# Tuning a nanobody against a YciI family protein

Our target was a YciI family protein from Bacteroidota, possibly a single domain of it.

Target sequence: MNEFVLIFRSNGDPHANPSSEQIQERMKWMNTVTAQNKLADSGKRLFGSHATLVESGKKVTAVDDLTTHSYVNGYIVVKTATIEEAIELAKTNPILEMGGSIEVRAVIPPVR

The site lay along a helix and the loop following it, and our binder was a nanobody.

Starting binder sequence: QVQLQESGGGLVQPGGSLRLSCAASGSLSSNSSMGWYRQAPGKQREQVATIFSDGDLIYADSVKGRFTISRDNAKNTVYLQMNSLKPEDTAVYYCNAIQATRGGTFTISWGQGTQVTVSS

Modelled complex:
């Protein structure tokens, strides 16, 4: 089993609360991942409206902008045999029906 | 965090019945699911049944028509009524809960398990 980070990007208002229906859809997806023994880390939700970029030269830029509609708002870690399996899991996530996206990245195994 | 305590496991003959209970201690959010998983020796853990806060149910195909999940929200307790038990139902049964946190993530909790043995 290998670990893959699913990085969620949402669009829309980063200050809006999810509806009860949206929470239930996310719960059911989490249940699916858990039922298949594919959950490695339930991750964190992130504020989309507080992102800051720190660059070379210690330049600090706010990356959140009310005129943009796409922002990172969370991640989870799944465990699957291949990246293709992790992608198939990601394809079933309800964020995609809301115009969001999921970046899938392999985790480099720790030394030891 | 929610702590889960299973009870009701035991030894039963084929065709018999058992009722499992799982009580949640602590606060369980209104957006939660509770359910049952099982693991037989040498096999992967499998979902048996799950009940969601909106009333949706999931059953494994192998238990449909024989097992019934129910939930008492006042007691934060989930039940699994197991009828027409077969030797292949022999496993450790684990209670599971998934709940939404204030931070917008989900917490996954597991009980310690209760043994169910179906044998002549």
């Amino acid at each position: 089993m290998n670990e893959f980070v699913l990085i969620f990007r949402s669009n829309g208002d980063p200050h809006a609360n999810p509806s009860s229906e949206q929470i239930q859809e996310r719960m059911k997806w989490m249940n699916t991942v858990t039922a298949q023994n594919k959950l490695a880390d339930s991750g964190k939700r992130l504020f989309g409206s507080h992102a800051t970029l720190v660059e070379s030269g210690k330049k600090v830029t706010a990356v959140d902008d009310l005129t943009t509609h796409s922002y990172v708002n969370g991640y989870i870690v799944v465990k699957t045999a291949t990246i293709e399996e992790a992608i198939e899991l990601a394809k079933t996530n309800p964020i995609l029906e809301m115009g969001g996206s999921i970046e899938v990245r392999a985790v480099i195994p720790p030394v030891r | 965090q929610v702590q889960l305590q299973e009870s009701g496991g035991g030894l039963v003959q084929p065709g018999g019945s058992l009722r499992l209970s799982c009580a949640a201690s602590g606060s369980l959010s209104s957006n939660s699911s509770m359910g049952w998983y099982r693991q037989a020796p040498g096999k992967q853990r499998e979902q048996v049944a799950t009940i969601f806060s909106d009333g949706d149910l999931i059953y494994a195909d192998s238990v449909k028509g024989r097992f019934t999940i129910s939930r008492d929200n006042a007691k934060n307790t989930v039940y699994l009524q197991m009828n027409s038990l077969k030797p292949e139902d022999t496993a450790v049964y684990y209670c599971n809960a998934i709940q939404a946190t204030r931070g917008g993530t989900f917490t996954i909790s597991w009980g310690q398990g209760t043994q169910v043995t179906v044998s002549s």

All the structures and changes in binding that follow were computed, not measured.

On the target, I23, M27 and M30 offered a hydrophobic patch, bordered by polar S20, Q24 and N31 and by positively charged R26, K28, K44 and R45. The binder met it with its three variable loops, CDR1, CDR2 and CDR3, and part of its framework. Every edit was to the binder, and each mutant was built on the running best, initially the starting design.

## 1. N31L, F52V, N96Y and I108L

We began with all three loops. Binder N31 had touched target I23 and hydrogen-bonded to Q24, while F52 lay against target M27, K28 and N31. Binder N96 grazed target T34, and I108 met target L39.

The prediction for this mutant was a large regression from the running best. No reliable bound structure emerged. Shrinking the aromatic F52 may have hurt, but the edits could not be separated.

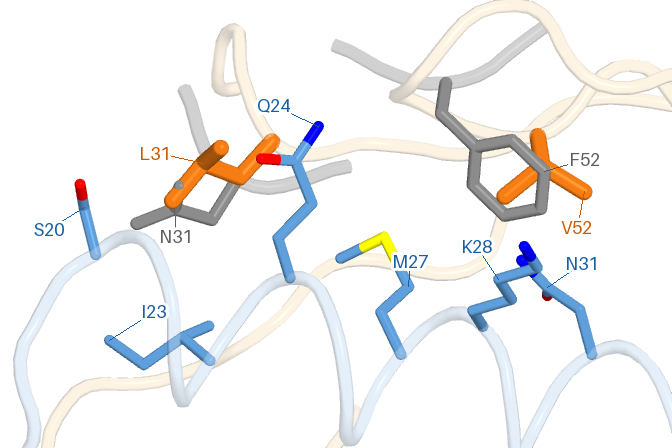
F52V and N31L near target I23, Q24, M27 and K28, with old side chains gray, new ones orange and target residues blue. Dashes in these pictures mark polar contacts in a single prediction; the description keeps to bonds found in a majority of the models.

## 2. N31E

Here binder N31, the neighbour of target I23 and Q24, became glutamate.

For the N31E variant, predicted binding persisted essentially unchanged. The glutamate stayed against target I23 and hydrogen-bonded to S20 instead of Q24, apparently an even trade. The edit was set aside.

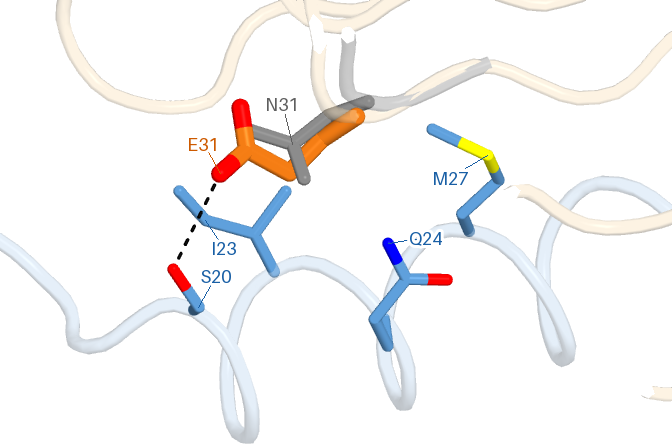
N31E beside target S20, I23, Q24 and M27.

## 3. F52D

Next, aspartate replaced the binder ring that covered target M27, K28 and N31.

With F52D, the binder was expected to bind far less avidly, and it could not be placed with confidence. A negative charge near target K28 might sound attractive, but methionine and the hydrocarbon stem of lysine probably needed a broad nonpolar partner.

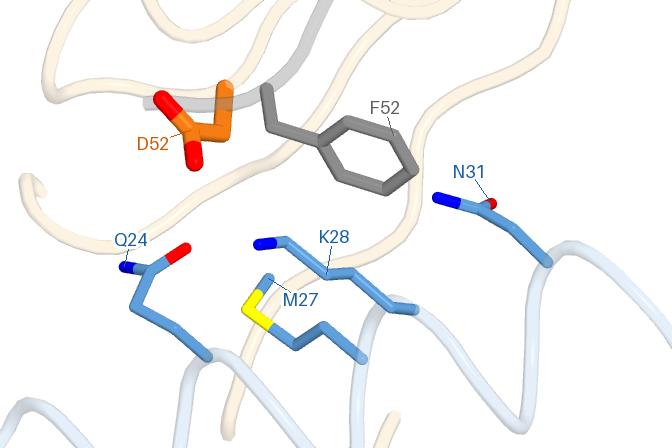
F52D beside target Q24, M27, K28 and N31.

## 4. F52W, S53D, D54E and G104L

Beside that same ring, binder S53 had hydrogen-bonded to target Q24, and D54 had touched Q24 while forming a salt bridge with target K28. Binder G104 only brushed target R45.

This form was predicted to perform far worse than the running best. There was no trustworthy complex to inspect. Larger side chains may have crowded CDR2 against the helix, though no single edit could be blamed.

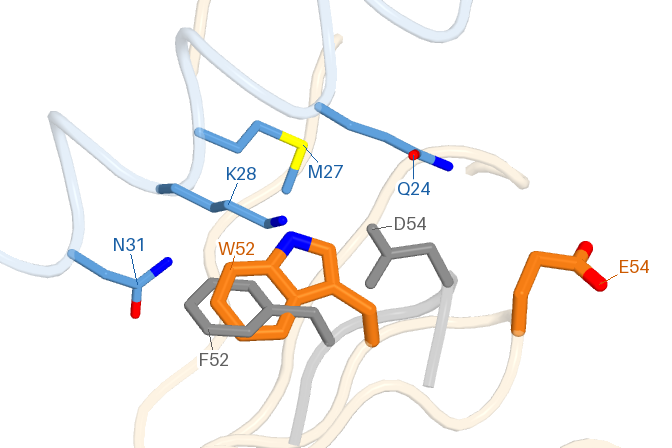
F52W and D54E beside target Q24, M27, K28 and N31.

## 5. Q99D

Over in CDR3, binder Q99 had made only glancing contact with target M27.

The Q99D variant performed better than the running best in the predictions, and the edit was carried forward. Aspartate still hardly reached M27. Elsewhere, binder T105 gained a hydrogen bond to the backbone of target R45, while binder Y37 left target T34. Perhaps the loop settled differently, or its added negative charge suited this basic site.

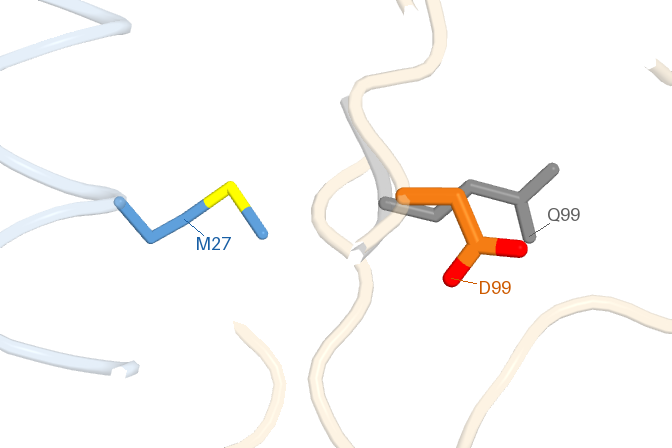
Q99D beside target M27.

## 6. D56G

Binder D56 had rested against target K28 and formed a salt bridge with it. Glycine removed the side chain altogether.

The computed result was no real change from the running best, which stayed in place. Position 56 lost steady contact and binder S33 left target M27, while binder N31 gained a hydrogen bond to target S20. The bridge seemed dispensable, possibly because binder D54 also paired with K28.

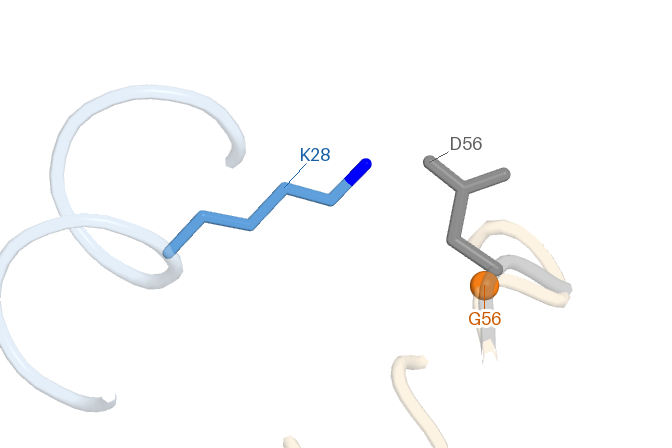
D56G beside target K28.

## 7. F106A

Binder F106 had nestled against target R26, M27 and M30, with a backbone hydrogen bond to S42.

For the F106A variant, predicted binding deteriorated. Alanine reached only target M30. Binder I98 picked up M30 too, but binder S33 and F52 lost target M27, and T105 lost its bond to target R45. The ring probably both filled this patch and steadied its neighbours.

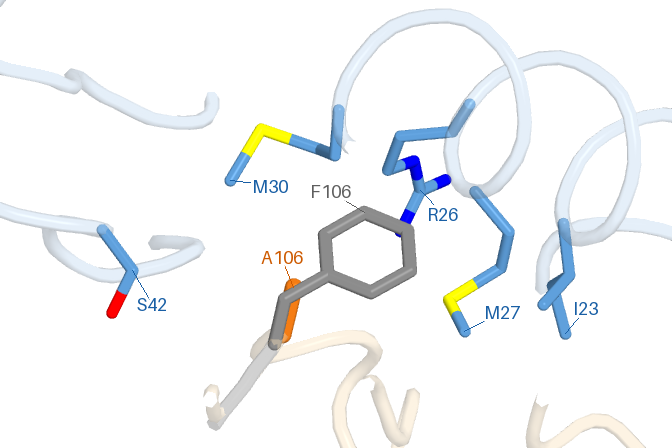
F106A among target R26, M27, M30 and S42.

## 8. N31D, S32A, S53G and T105N

Binder N31 had touched target I23, S32 had skimmed target M27, and S53 had hydrogen-bonded to target Q24. Binder T105 held target K44 and the backbone of R45.

With these edits, the binder was expected to bind much as before, so they were not kept. Binder D31 retained I23 and made a backbone hydrogen bond to Q24, G53 largely let go of Q24, and A32 and N105 behaved like their predecessors. Packing elsewhere grew around target M30 and T34 and thinned at M27, so gains and losses may have cancelled.

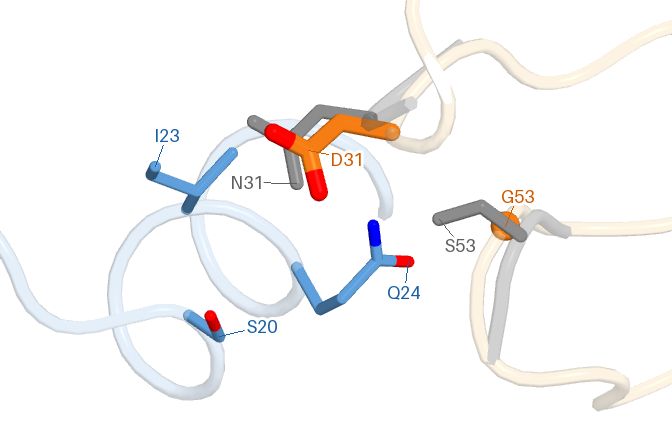
N31D and S53G beside target S20, I23 and Q24.

## 9. F52G, D56E, I58W and G104Y

Binder F52 had covered target M27, K28 and N31, with D56 paired to that lysine. Binder I58 lightly touched target N31, as G104 did target P18 and R45.

In the modelling, this form fared far worse than the running best and found no dependable placement. Losing the ring was a plausible cause, given F52D, but the other edits could also have contributed.

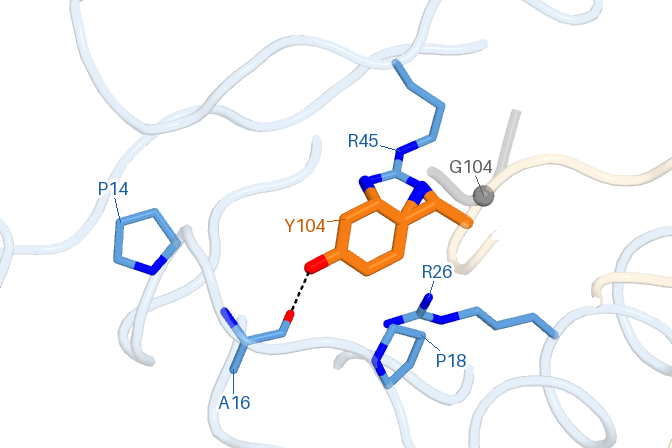
G104Y near target P14, A16, P18, R26 and R45.

## 10. F106W

Now tryptophan replaced the binder phenylalanine that sat against target R26, M27 and M30.

The F106W variant was predicted to outperform the running best, and it took over. Tryptophan kept those partners, although the backbone hydrogen bond to target S42 disappeared. Binder I98 gained contact with target M30 and T34. Taken with the alanine result, this suggested that generous nonpolar coverage mattered more here than that bond.

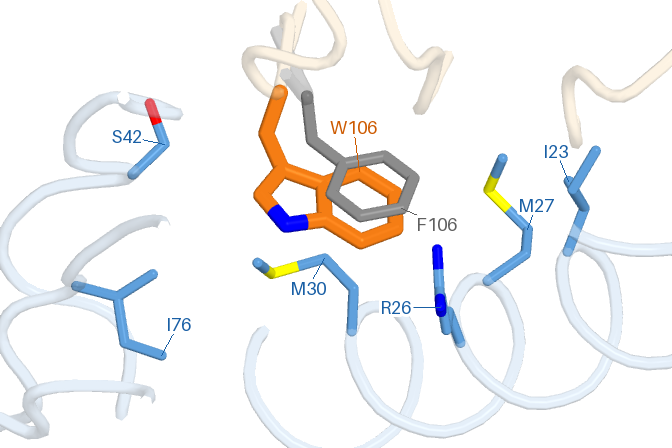
F106W among target R26, M27, M30, S42 and I76.

## 11. S53G

This mutant removed binder S53's side chain, at a position that had hydrogen-bonded to target Q24.

The prediction showed no appreciable change from the running best, and the edit was left behind. Glycine scarcely met Q24, and binder S33 and F52 slipped off target M27. An exposed hydrogen bond competes with water, which may explain why this one counted for little.

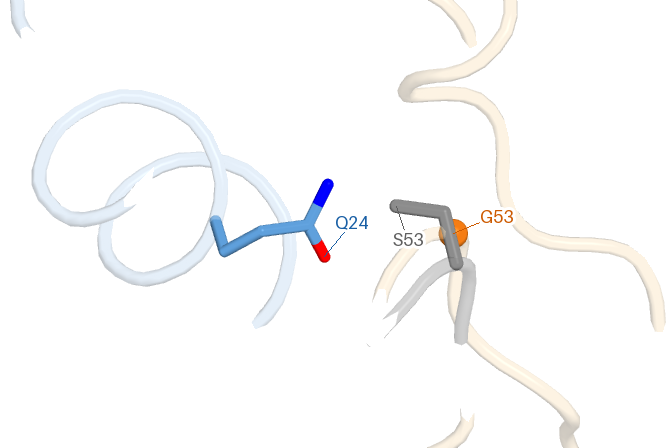
S53G beside target Q24.

## 12. N31E, S53G, T101D and R102S

Binder N31 had touched target I23 and made a backbone hydrogen bond to target Q24, which also bonded to binder S53. In CDR3, T101 and R102 had no lasting target contact.

For this mutant, predicted binding improved, and all four edits were carried forward. Binder E31 kept the old contacts and added hydrogen bonds to target S20 and Q24. Binder G53 only grazed Q24, S33 left target M27, and D101 and S102 stayed clear of the target.

The richer polar network may have helped, as may a more negative CDR3. Since N31E and S53G had each been neutral alone in earlier mutants, no one edit could take the credit.

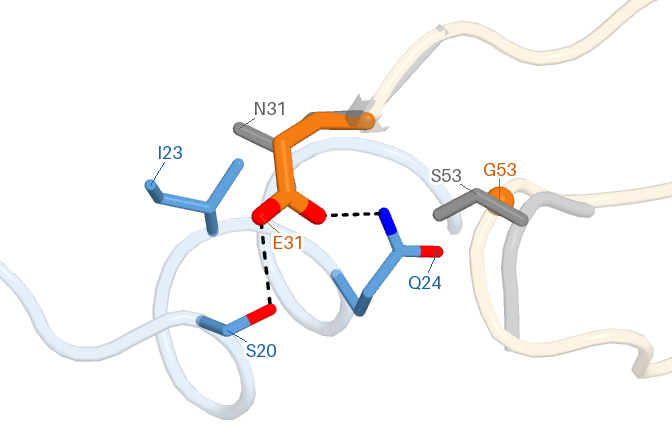
N31E and S53G beside target S20, I23 and Q24.

## 13. G104F

Binder G104, in only faint contact with target R45, became phenylalanine.

With G104F, the binder was expected to bind less avidly. The new residue reached target F47 and made a backbone-to-backbone hydrogen bond with target R45. However, binder F52 lost target M27, and I98 lost target T34. Contacts gained at the rim may have disturbed the fit at the centre.

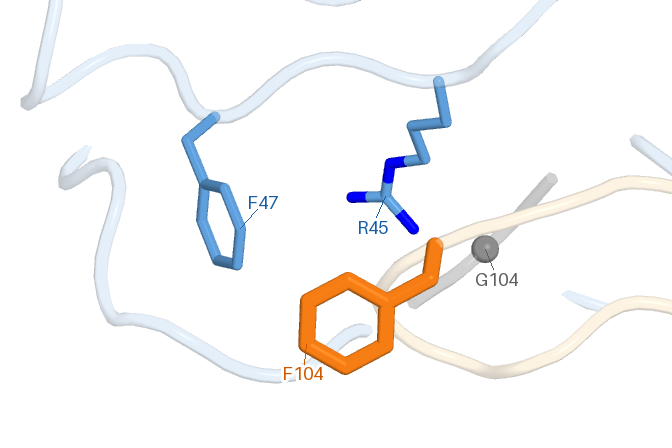
G104F beside target R45 and F47.

## 14. I98W

Binder I98 had occupied a central spot against target M27, M30, N31 and T34.

The I98W form was computed to perform worse than the running best. Tryptophan kept both methionines, reached target L39 and S42, and hydrogen-bonded to T34, with further hydrogen bonds appearing elsewhere. Yet it left target N31, binder I108 lost target M30, and T105 lost its bond to target R45. The bulky ring probably displaced well-seated parts of CDR3.

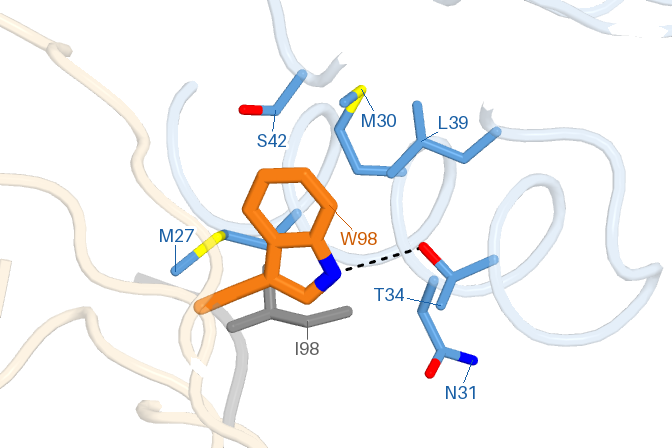
I98W among target M27, M30, N31, T34, L39 and S42.

## 15. S33A

Back in CDR1, binder S33 had been only just in touch with target M27.

The S33A variant was predicted to perform on par with the running best and was not adopted. Alanine settled against M27, and binder D54 gained a backbone hydrogen bond to target Q24, but I98 lost target T34. These shifts seemingly balanced out.

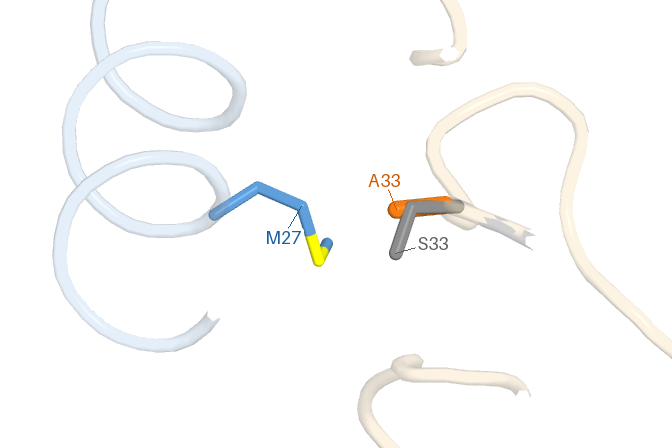
S33A beside target M27.

## 16. G53H

Histidine then replaced binder G53, which had hardly engaged target Q24.

The modelled result was about level with the running best, so glycine stayed. Histidine leaned on Q24 and made a backbone hydrogen bond to it, while binder S33 regained target M27. With serine, glycine and histidine faring alike, this position appeared to contribute little.

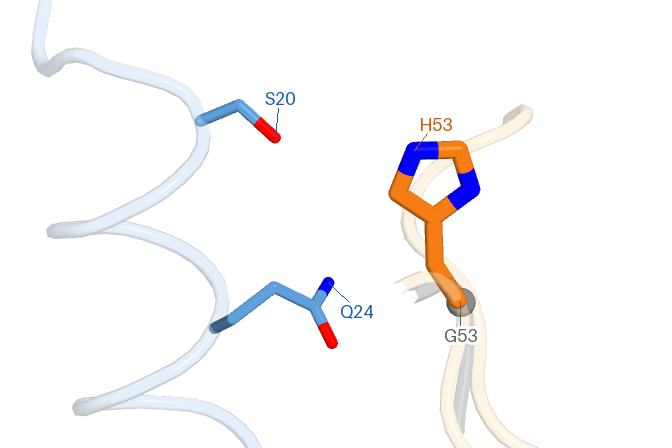
G53H beside target S20 and Q24.

## 17. D56Y

Tyrosine replaced binder D56, which had lain against target K28 and paired with its charge.

For the D56Y variant, predicted binding remained about the same, and the edit was not retained. Tyrosine rested on the lysine without a salt bridge. As with glycine here, binder D54 may have been partner enough.

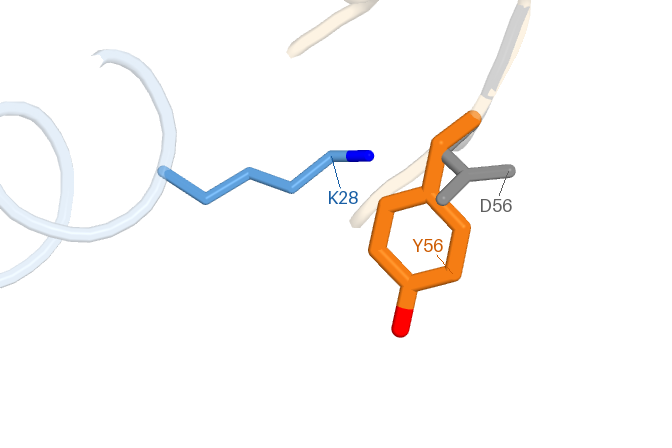
D56Y beside target K28.

## What this target wanted

The overall best was mutant 12, carrying N31E, S53G, Q99D, T101D, R102S and F106W. It was predicted to bind far better than the starting design, with a confidently modelled interface.

Final binder sequence: QVQLQESGGGLVQPGGSLRLSCAASGSLSSESSMGWYRQAPGKQREQVATIFGDGDLIYADSVKGRFTISRDNAKNTVYLQMNSLKPEDTAVYYCNAIDADSGGTWTISWGQGTQVTVSS

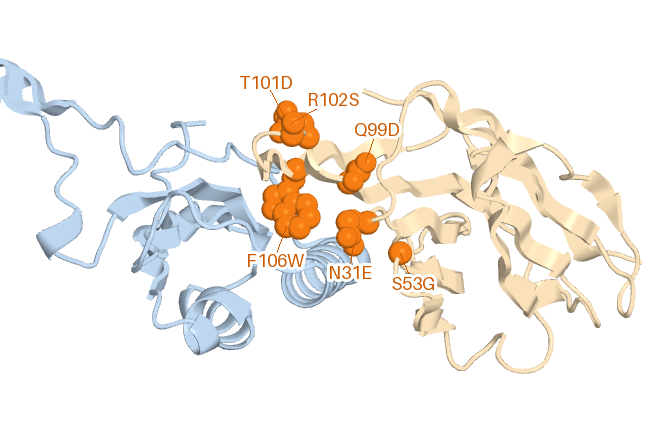
The final complex, with the target pale blue, the binder pale orange and side chains that differ from the start as orange spheres.

The predictions favored a nonpolar core over target M27 and M30: phenylalanine at binder position 52, isoleucine rather than tryptophan at 98, and a large aromatic at 106, where tryptophan did best. Binder I108 and W110 extended that surface to target L39 and T34, while framework Y37, R45 and Q47 met the stretch from target N31 to N37. None of these supporting positions was edited alone.

Around the core, the favored design placed polar partners: binder E31 by target S20 and Q24, D54 by target K28, and T105 by the backbone of target R45. Aspartate at 99 helped, and a more acidic CDR3 may suit this basic site. Binder positions 33, 53 and 56 tolerated some variety.

The predictions argued against shrinking position 106 or putting bulky rings at 98 or 104. Every mutant that replaced F52 fared far worse, although only aspartate was tested alone. Above all, they favored preserving the fit over the target's methionines, since extra contacts did not pay when that packing was disturbed.